Side-chain choices in an antibody against RsfS

A tryptophan on a beta strand marks this site on the bacterial ribosomal silencing factor RsfS, which also offers charged side chains, loop backbone and helical aromatics. Our binder is an antibody Fv. All structures and binding effects here are computed rather than measured, and may be mistaken.

Target sequence: MNSTDLAHRISDIIFTKKGFNVLAIDLRNLVSFTDYFVICSADSDTQVKAIADQVDKVLSDEGIKCWHKEGLRALSWVLLDYVDVVVHIFKKESRDFYNLEKLWGDAPSEKMKDPLEKTAVKAK

Starting design: VH: QVQLQQWGAGLLKPSETLSLTCAVYGGSFDNYLWSWIRQPPGKGLEWIGEINDKGSTKYNPSLKSRVTMSVDTSKNQFSLKVSSVTAADTAVYFCARLQGWRSPKEVWGKGTTVTVSS VL: QSVLTQPPSASGTPGQRVSISCSGSSSDIFEDYVWWYQQLPGTAPKLLIFGNNKRPSGVPDRFSGSKSGTSASLAISGLRSEDEADYYCAALDFSVDSWVFGTGTKVTVL

Co-folded model of the target and the binder:
């Protein structure tokens, strides 16, 4: 699975736990330490944990191992490092403060959409 | 190339307010986090806090009650105030843009020595 | 507040490998990524390593970082006299949204 496909897969998993404002930032032409950030928001500590656990479980079941995790104790900002993709799961207040998407505003980015909402439109 | 230039009063009496300013040259001020770090003589580094370009702050919990940071975006400057200083506040104070996961390139000022005398 | 503990000193002769450890006061704090800084006498710190093992542009490859379990390490291979400095680890403590610096290690080149 290439890094673009992995970023999209992670986004789909995030939506299954009602993560929102999901953004993929393409860093391939800007840095060497990763290819993508995938950034999302959650409303509560419980939801942050649910998103993080689901991404970890689903990808592990597909044979994709997380190299490193941070923030699982406080749950205001959780980071999951898959080497080619780094996932950032924020409570909204923390996302607004750190402002990663504006900091990387010169990078191409894609606002991700919930596949279930798109499926209803395409079925016609 | 981004450069940081810092200034402020270097000699204070106990109970006074420390006030330092850092100016950003050769690059953008907006969308970055700006930090203050201090180093007492012969000791290690202590992070004081950081501020975004909108004036929102995060402070070291051990200093939070005495620390205020501010921004002046029209001048590309950010400032530190530490109230009620004691000899324990004697240190070299640095301004910086720390890399973390937020900044692609880290930049530090040259430092300002602050001495709190009797 | 969390403490990142380093040995107070380390030494070697030119050409040797020197390693500096960094450990937290609690295993939970070492879930975080580690940064490493070099501070030459009378200067501001310079970033050597970020994200446990990544080098910024311009940092020689004889500086390397690693992390295993509750401990992080900076290694300096091919030690040179200009490497004589203080070295600090640092981490972003996500529990309090605060940077924490290590106690520091003075490296001496014999």
């Amino acid at each position: 699975m290439n890094s673009t496909d992995l970023a999209h897969r992670i986004s789909d998993i995030i939506f299954t736990k009602k993560g929102f404002n999901v953004l993929a930032i393409d860093l391939r032409n800007l840095v060497s330490f990763t290819d993508y950030f995938v950034i999302c928001s959650a409303d509560s500590d419980t939801q942050v944990k649910a998103i993080a656990d689901q991404v970890d479980k689903v990808l592990s079941d597909e044979g994709i191992k997380c190299w490193h995790k941070e923030g699982l104790r406080a749950l205001s900002w959780v980071l999951l490092d898959y080497v080619d993709v780094v996932v950032h799961i924020f409570k909204k207040e923390s996302r607004d403060f750190y402002n990663l998407e504006k900091l990387w505003g010169d990078a191409p980015s894609e606002k991700m959409k919930d596949p279930l909402e798109k499926t209803a439109v395409k079925a016609k | 190339q981004v450069q940081l230039q810092q200034w402020g009063a270097g000699l204070l009496k106990p109970s006074e307010t420390l006030s330092l300013t850092c100016a950003v040259y050769g690059g953008s001020f907006d969308n970055y986090l700006w930090s203050w770090i201090r180093q007492p003589p012969g000791k290690g580094l202590e992070w004081i806090g950081e501020i975004n370009d909108k004036g929102s702050t995060k402070y070291n919990p051990s200093l939070k009650s005495r620390v205020t940071m501010s921004v002046d975006t029209s001048k590309n400057q950010f400032s530190l105030k530490v109230s009620s200083v004691t000899a324990a506040d004697t240190a070299v104070y640095f301004c910086a843009r720390l890399q973390g996961w937020r900044s692609p390139k880290e930049v530090w000022g040259k430092g300002t020595t602050v001495t709190v005398s009797s | 507040q969390s403490v990142l503990t380093q040995p107070p000193s380390a030494s070697g002769t030119p050409g040797q490998r020197v390693s500096i450890s960094c450990s937290g006061s609690s295993s939970d704090i070492f879930e975080d990524y580690v940064w490493w800084y070099q501070q030459l006498p009378g200067t501001a710190p310079k970033l050597l390593i970020f994200g446990n093992n990544k080098r910024p542009s311009g940092v020689p490859d004889r500086f390397s970082g690693s992390k295993s379990g509750t401990s992080a390490s900076l290694a300096i291979s091919g030690l040179r006299s200009e490497d004589e400095a203080d070295y600090y680890c640092a981490a972003l403590d996500f529990s309090v949204d605060s940077w924490v610096f290590g106690t520091g290690t003075k490296v001496t080149v014999l």

The prefixes H: and L: mark the binder's heavy and light chains, and target residues carry no prefix. Numbering is sequential along each chain. Each trial modifies the working design, the best so far, and is compared with it.

1. We change H:Asn52 to Ile, L:Tyr33 to Arg and L:Phe94 to His. The asparagine grazes Phe97, and the phenylalanine lies against Glu70, Gly71 and Trp77. The tyrosine contacts His68 and Leu79 and hydrogen-bonds to Asp81 and, through backbone, Glu70. There is reason to expect that these substitutions make binding much weaker. No reliable pose emerges, so the loss of the well-connected tyrosine is only a plausible cause.

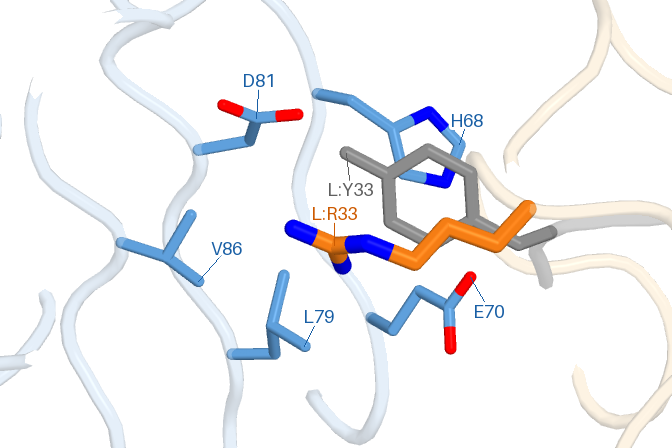
L:Tyr33 to Arg, overlaid on the earlier pose, with the old side chain gray, the new one orange, and target His68, Glu70, Leu79, Asp81 and Val86 blue. Each close-up shows one of several predicted models, with close polar atoms joined by dashes; the text follows the consensus of the predictions, so the two can differ.

2. We change H:Asn31 to Asp, H:Pro104 to Ala and L:Asp28 to Glu. The original residues touch Lys102, Trp104 and Arg73 respectively, the last through a salt bridge. The predicted outcome is a loss of binding. The variant cannot be placed with confidence, leaving the cause open.

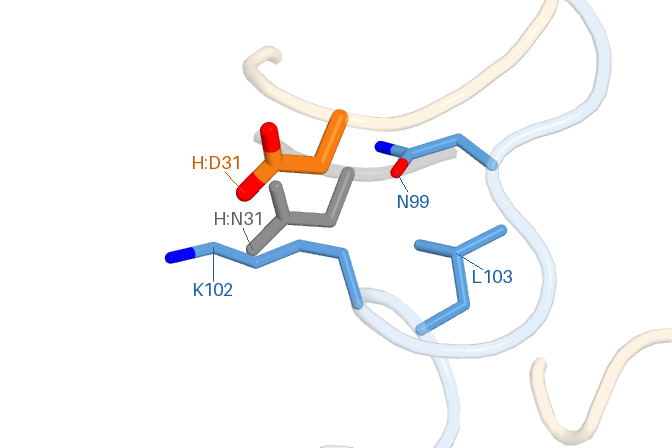
H:Asn31 to Asp, with target Asn99, Lys102 and Leu103.

3. The substitutions are L:Asp32 to Ile, L:Gly51 to Leu and L:Ser95 to Asp. The old aspartate sits near the similarly charged Glu70, the glycine has no steady contact, and the serine brushes Arg73 and Ala74. With these changes, the modelled binder appears to bind much more tightly, and it becomes the working design. L:Leu51 meets Phe33, while L:Asp95 settles against Gly71 and hydrogen-bonds to the backbone of Arg73 and Ala74. Relieved repulsion, added hydrophobic contact and a carboxylate suited to backbone amides may all contribute.

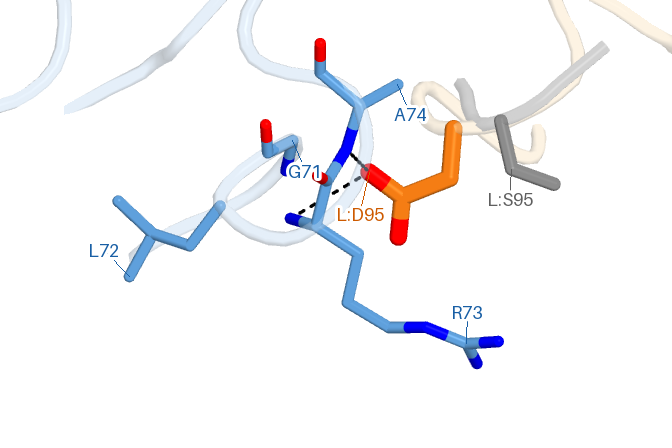
L:Ser95 to Asp, with target Gly71, Leu72, Arg73 and Ala74.

4. We change H:Asn31 to Gly, H:Glu50 to Arg, H:Thr57 to Arg and H:Arg102 to His. The asparagine engages Asn99 and Lys102, the glutamate rests on Phe97, the threonine skims that ring, and the arginine contacts Tyr98, Leu100 and Leu103. Predicted binding afterward is sharply reduced. H:Arg50 gains a hydrogen bond to Tyr98, but the Asn99 bond disappears, H:Trp101 leaves Phe33 and Phe37, and H:Pro104 leaves Trp104. The lost aromatic packing may outweigh the gains.

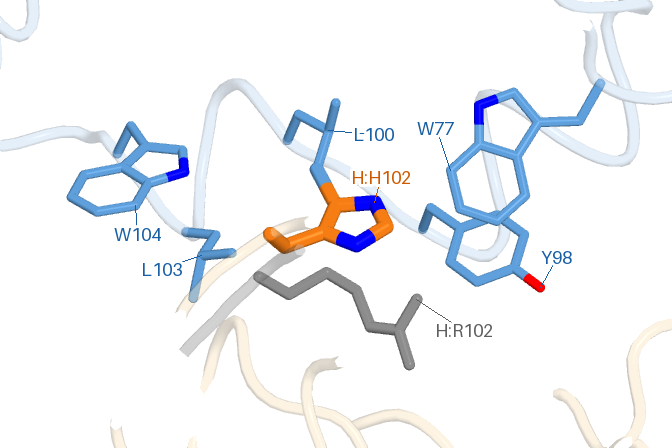
H:Arg102 to His, with target Trp77, Tyr98, Leu100, Leu103 and Trp104.

5. Consider H:Leu33 to Tyr, L:Tyr33 to Pro and L:Asp95 to Leu. The old residues contact, in turn, Phe97 and Tyr98; His68, Glu70 and Asp81; and the Arg73 loop. The predicted effect is strongly unfavorable. There is no trustworthy pose, but proline lacks both a hydroxyl and a backbone NH, and leucine's side chain cannot accept hydrogen bonds, so lost polar anchors are a reasonable inference.

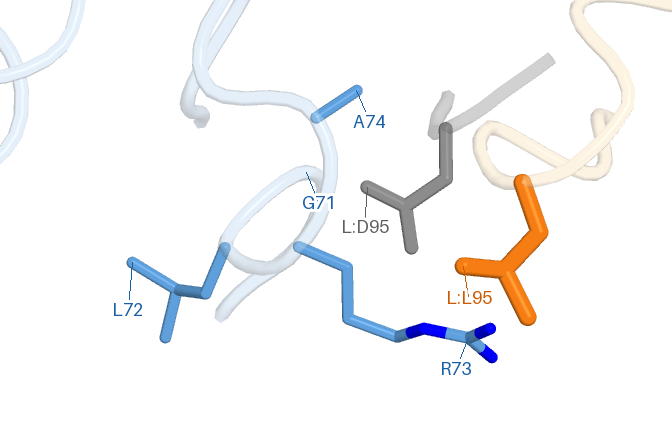
L:Asp95 to Leu, overlaid on the earlier pose, with target Gly71, Leu72, Arg73 and Ala74.

6. We change L:Ile29 to Tyr, L:Ile32 to Gln and L:Asp97 to Glu. The first has no lasting contact, the second grazes His68 and Glu70, and the third hydrogen-bonds to Tyr98. There is reason to expect that this set makes binding stronger, and it is carried forward. L:Gln32 rests against Glu70, and L:Glu97 bonds to Ser94 as well as Tyr98, while L:Tyr29 still has no steady partner. Glutamate's longer reach may help, although its effect is not isolated.

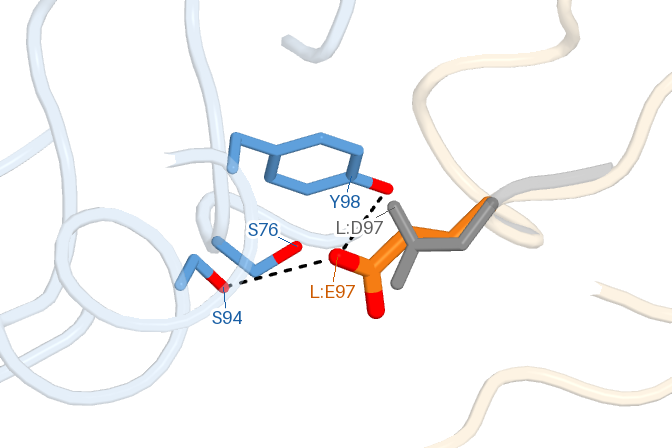
L:Asp97 to Glu, with target Ser76, Ser94 and Tyr98.

7. The substitutions are H:Asn31 to Arg, H:Tyr32 to Phe and H:Asn52 to Asp. H:Asn31 engages Asn99 and Lys102, the tyrosine lies on Leu103, and H:Asn52 hydrogen-bonds to the Phe97 backbone. The computed outcome is a large loss of binding. Without a dependable pose we can only speculate: arginine may repel Lys102, and aspartate lacks asparagine's hydrogen-bond donor.

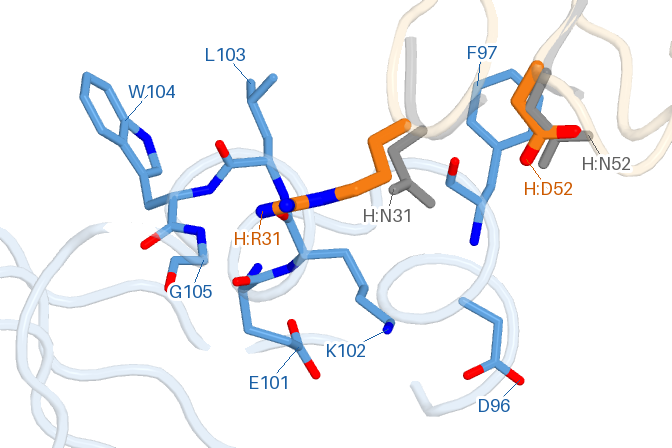
H:Asn31 to Arg and H:Asn52 to Asp, overlaid on the earlier pose, with target residues including Asp96, Phe97, Lys102 and Leu103.

8. We change H:Leu33 to Phe, L:Phe94 to Leu and L:Asp95 to Glu. The leucine touches Phe97 and Tyr98, the phenylalanine covers Glu70, Trp77 and Leu79, and the aspartate holds the loop backbone and forms a salt bridge with Arg73. With these changes, the modelled binder appears to bind far less tightly. L:Glu95 still bonds to backbone but loses the salt bridge, L:Leu94 misses Leu79, and H:Glu50 and H:Asn52 stop packing against Phe97. The longer acid may fit poorly, or the bulkier H:Phe33 may displace its neighbors.

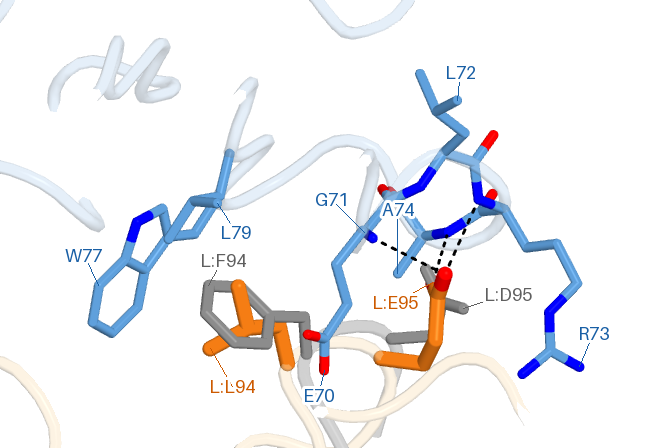
L:Asp95 to Glu and L:Phe94 to Leu, with target Glu70 through Ala74, Trp77 and Leu79.

9. Consider H:Asn52 to Val, H:Lys58 to Tyr and L:Lys54 to Val. Both heavy-chain residues contact Phe97, and the light-chain lysine lies against Phe33. Predicted binding afterward is greatly reduced. H:Tyr58 adds contact with Tyr98, but H:Val52 loses the bond to the Phe97 backbone and L:Val54 scarcely reaches Phe33. Either valine could be costly, being short and nonpolar.

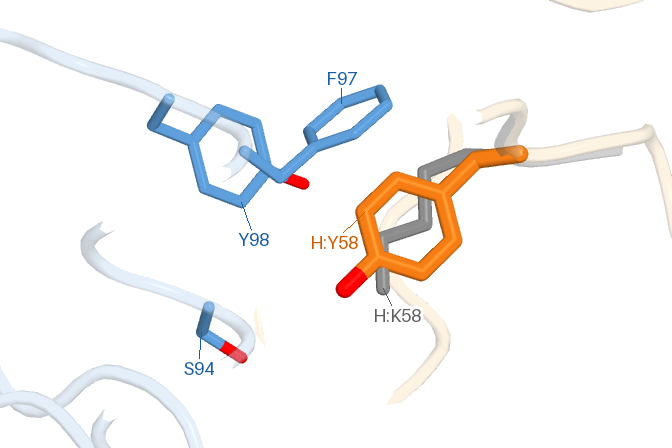
H:Lys58 to Tyr, with target Ser94, Phe97 and Tyr98.

10. We change H:Arg102 to Tyr, L:Glu31 to Asn, L:Phe94 to His and L:Glu97 to Leu. The old residues contact, in turn, Leu103; His68 through backbone; Glu70, Trp77 and Leu79; and Ser94 and Tyr98. The predicted effect is essentially neutral. L:Asn31 and L:His94 preserve their contacts, while H:Tyr102 and L:Leu97 both meet Trp77 and Tyr98. New packing perhaps offsets the lost hydrogen bonds of L:Glu97. The working design stands.

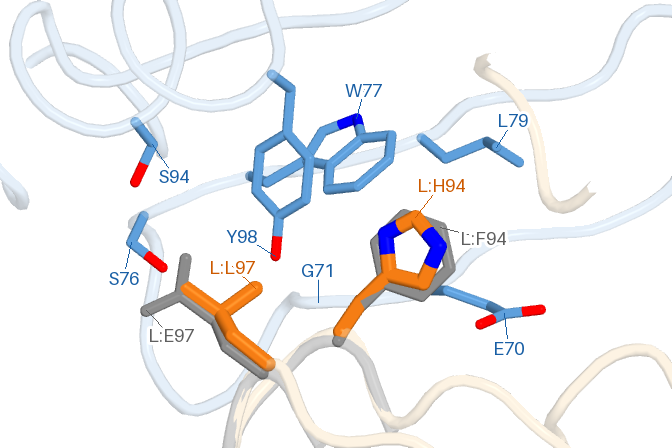
L:Phe94 to His and L:Glu97 to Leu, with target residues including Glu70, Trp77, Leu79, Ser94 and Tyr98.

11. The substitutions are H:Thr57 to Phe, H:Arg102 to Asp and L:Phe94 to Leu. The threonine skims Phe97, the arginine touches Leu103, and the phenylalanine covers the Trp77 patch. There is reason to expect that these make binding neither stronger nor weaker, and they are not kept. H:Phe57 remains peripheral, H:Asp102 still touches Leu103, and L:Leu94 retains Glu70 and Trp77. Tolerance of the charge reversal suggests that a positive charge at H:102 is dispensable.

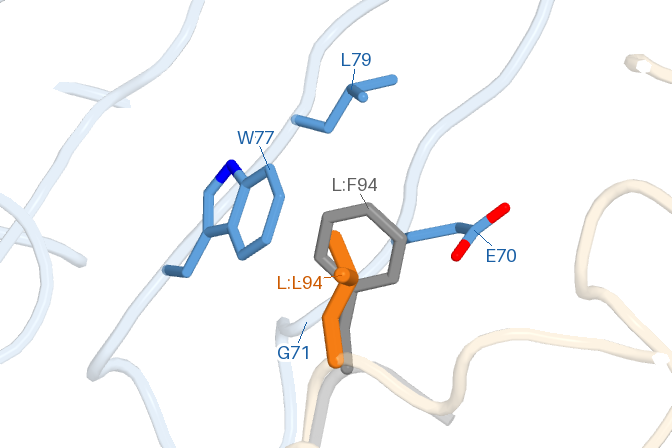
L:Phe94 to Leu, with target Glu70, Gly71, Trp77 and Leu79.

12. We change H:Asn31 to Asp, H:Glu50 to Tyr and H:Ser56 to Ala. The asparagine engages Asn99 and Lys102, and the others rest on Phe97. The predicted outcome is no real change in binding, so the working design stays. H:Tyr50 gains a hydrogen bond to Tyr98, while H:Asp31 loses the bond to Asn99 and L:Tyr33 its backbone bond to Glu70. These shifts may roughly cancel.

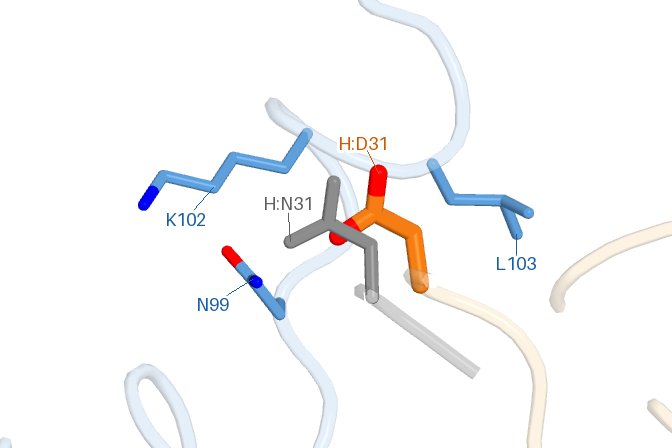
H:Asn31 to Asp, with target Asn99, Lys102 and Leu103.

13. Consider H:Lys58 to His, H:Arg102 to Gly, L:Gln32 to Phe and L:Phe94 to Leu. The old residues touch Phe97, Leu103, Glu70 and the Trp77 patch respectively. With these changes, the modelled binder appears to bind more tightly, and it becomes the working design. H:His58 lies against Phe97 and Tyr98 and hydrogen-bonds to the latter, while L:Glu97 trades its Tyr98 bond for one to Ser76. L:Leu94 keeps its patch, H:Gly102 and L:Phe32 make only glancing contact, and H:Asn52 releases Phe97. Histidine's polar ring plausibly helps, but the credit belongs to the set.

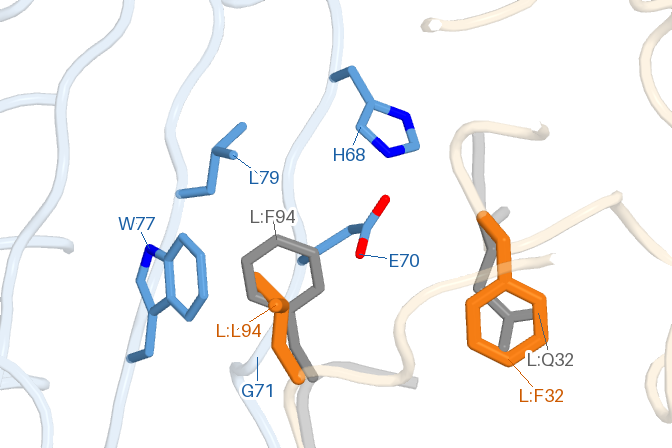
L:Phe94 to Leu and L:Gln32 to Phe, with target His68, Glu70, Gly71, Trp77 and Leu79.

14. We change H:Glu50 to Leu, H:Gly102 to His and L:Phe32 to Arg. The glutamate rests on Phe97, the glycine brushes Leu103 and Trp104, and the phenylalanine grazes His68 and Glu70. Predicted binding afterward is reduced. L:Arg32 reaches Glu70 but sits near the positive Arg73, H:His58 loses its Tyr98 bond, and H:Leu33 leaves Phe97. Repulsion or disturbed packing could be responsible.

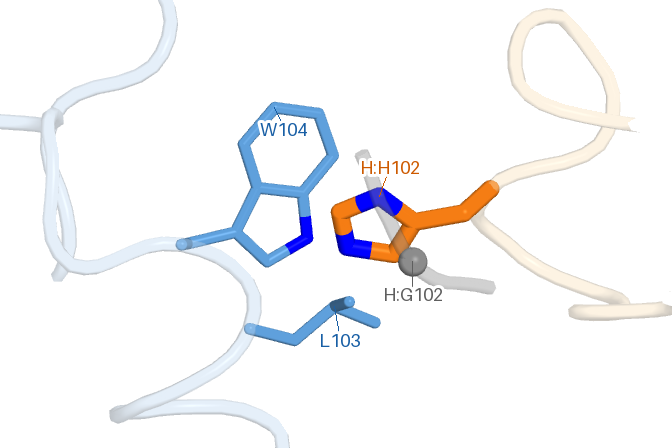
H:Gly102 to His, with target Leu103 and Trp104.

15. The substitutions are H:Ser56 to Gly, H:Ser103 to Pro and L:Glu97 to Leu. H:Ser56 touches Phe97, H:Ser103 touches Trp104 and bonds to the Leu103 backbone, and the glutamate bonds to Ser76 and Ser94. The predicted effect is about neutral, and the set is not kept. H:Pro103 lies against Leu103 and Trp104, and L:Leu97 against Trp77 and Tyr98, so packing again seems to compensate for hydrogen bonds.

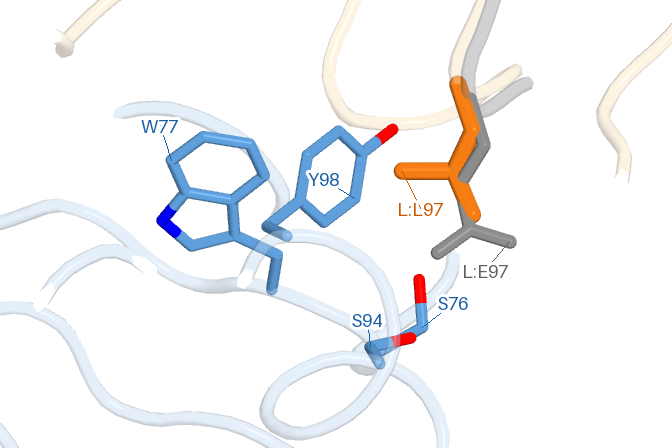
L:Glu97 to Leu, with target Ser76, Trp77, Ser94 and Tyr98.

The best design overall is that of trial 13, which also builds on trials 3 and 6. It differs from the start by H:His58, H:Gly102, L:Tyr29, L:Phe32, L:Leu51, L:Leu94, L:Asp95 and L:Glu97. Its interface is confidently modelled, and its predicted binding is far better than the start's.

Final design: VH: QVQLQQWGAGLLKPSETLSLTCAVYGGSFDNYLWSWIRQPPGKGLEWIGEINDKGSTHYNPSLKSRVTMSVDTSKNQFSLKVSSVTAADTAVYFCARLQGWGSPKEVWGKGTTVTVSS VL: QSVLTQPPSASGTPGQRVSISCSGSSSDYFEFYVWWYQQLPGTAPKLLIFLNNKRPSGVPDRFSGSKSGTSASLAISGLRSEDEADYYCAALDLDVESWVFGTGTKVTVL

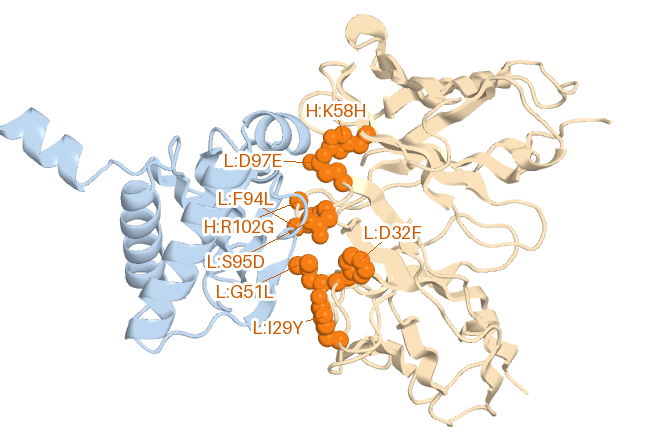
The final complex, with the target pale blue, the binder pale orange and side chains that differ from the start as orange spheres.

What does this target want? The predictions favor a hydrophobic center, with H:Trp101 against Phe37, Trp77, Leu79, Val86 and His88, and L:Leu92 and L:Leu94 also on Trp77. L:Phe50, L:Leu51 and L:Lys54 cover Phe33, while H:Leu33 and the polar ring of H:His58 meet Phe97 and Tyr98. They also favor well-placed polar anchors: L:Tyr33 bonding to Asp81, and the short acid L:Asp95 holding the Arg73 loop. Positions H:102, L:94 and L:97 accept varied side chains.

The predictions lean against either charge at L:32, which lies near both Glu70 and Arg73, and against aromatics at H:33. Replacing L:Tyr33, L:Asp95 or H:Asn52 always accompanies a large predicted loss, even though H:Asn52 has no steady contact in the final model. Because every trial combines substitutions, each of these preferences remains an inference.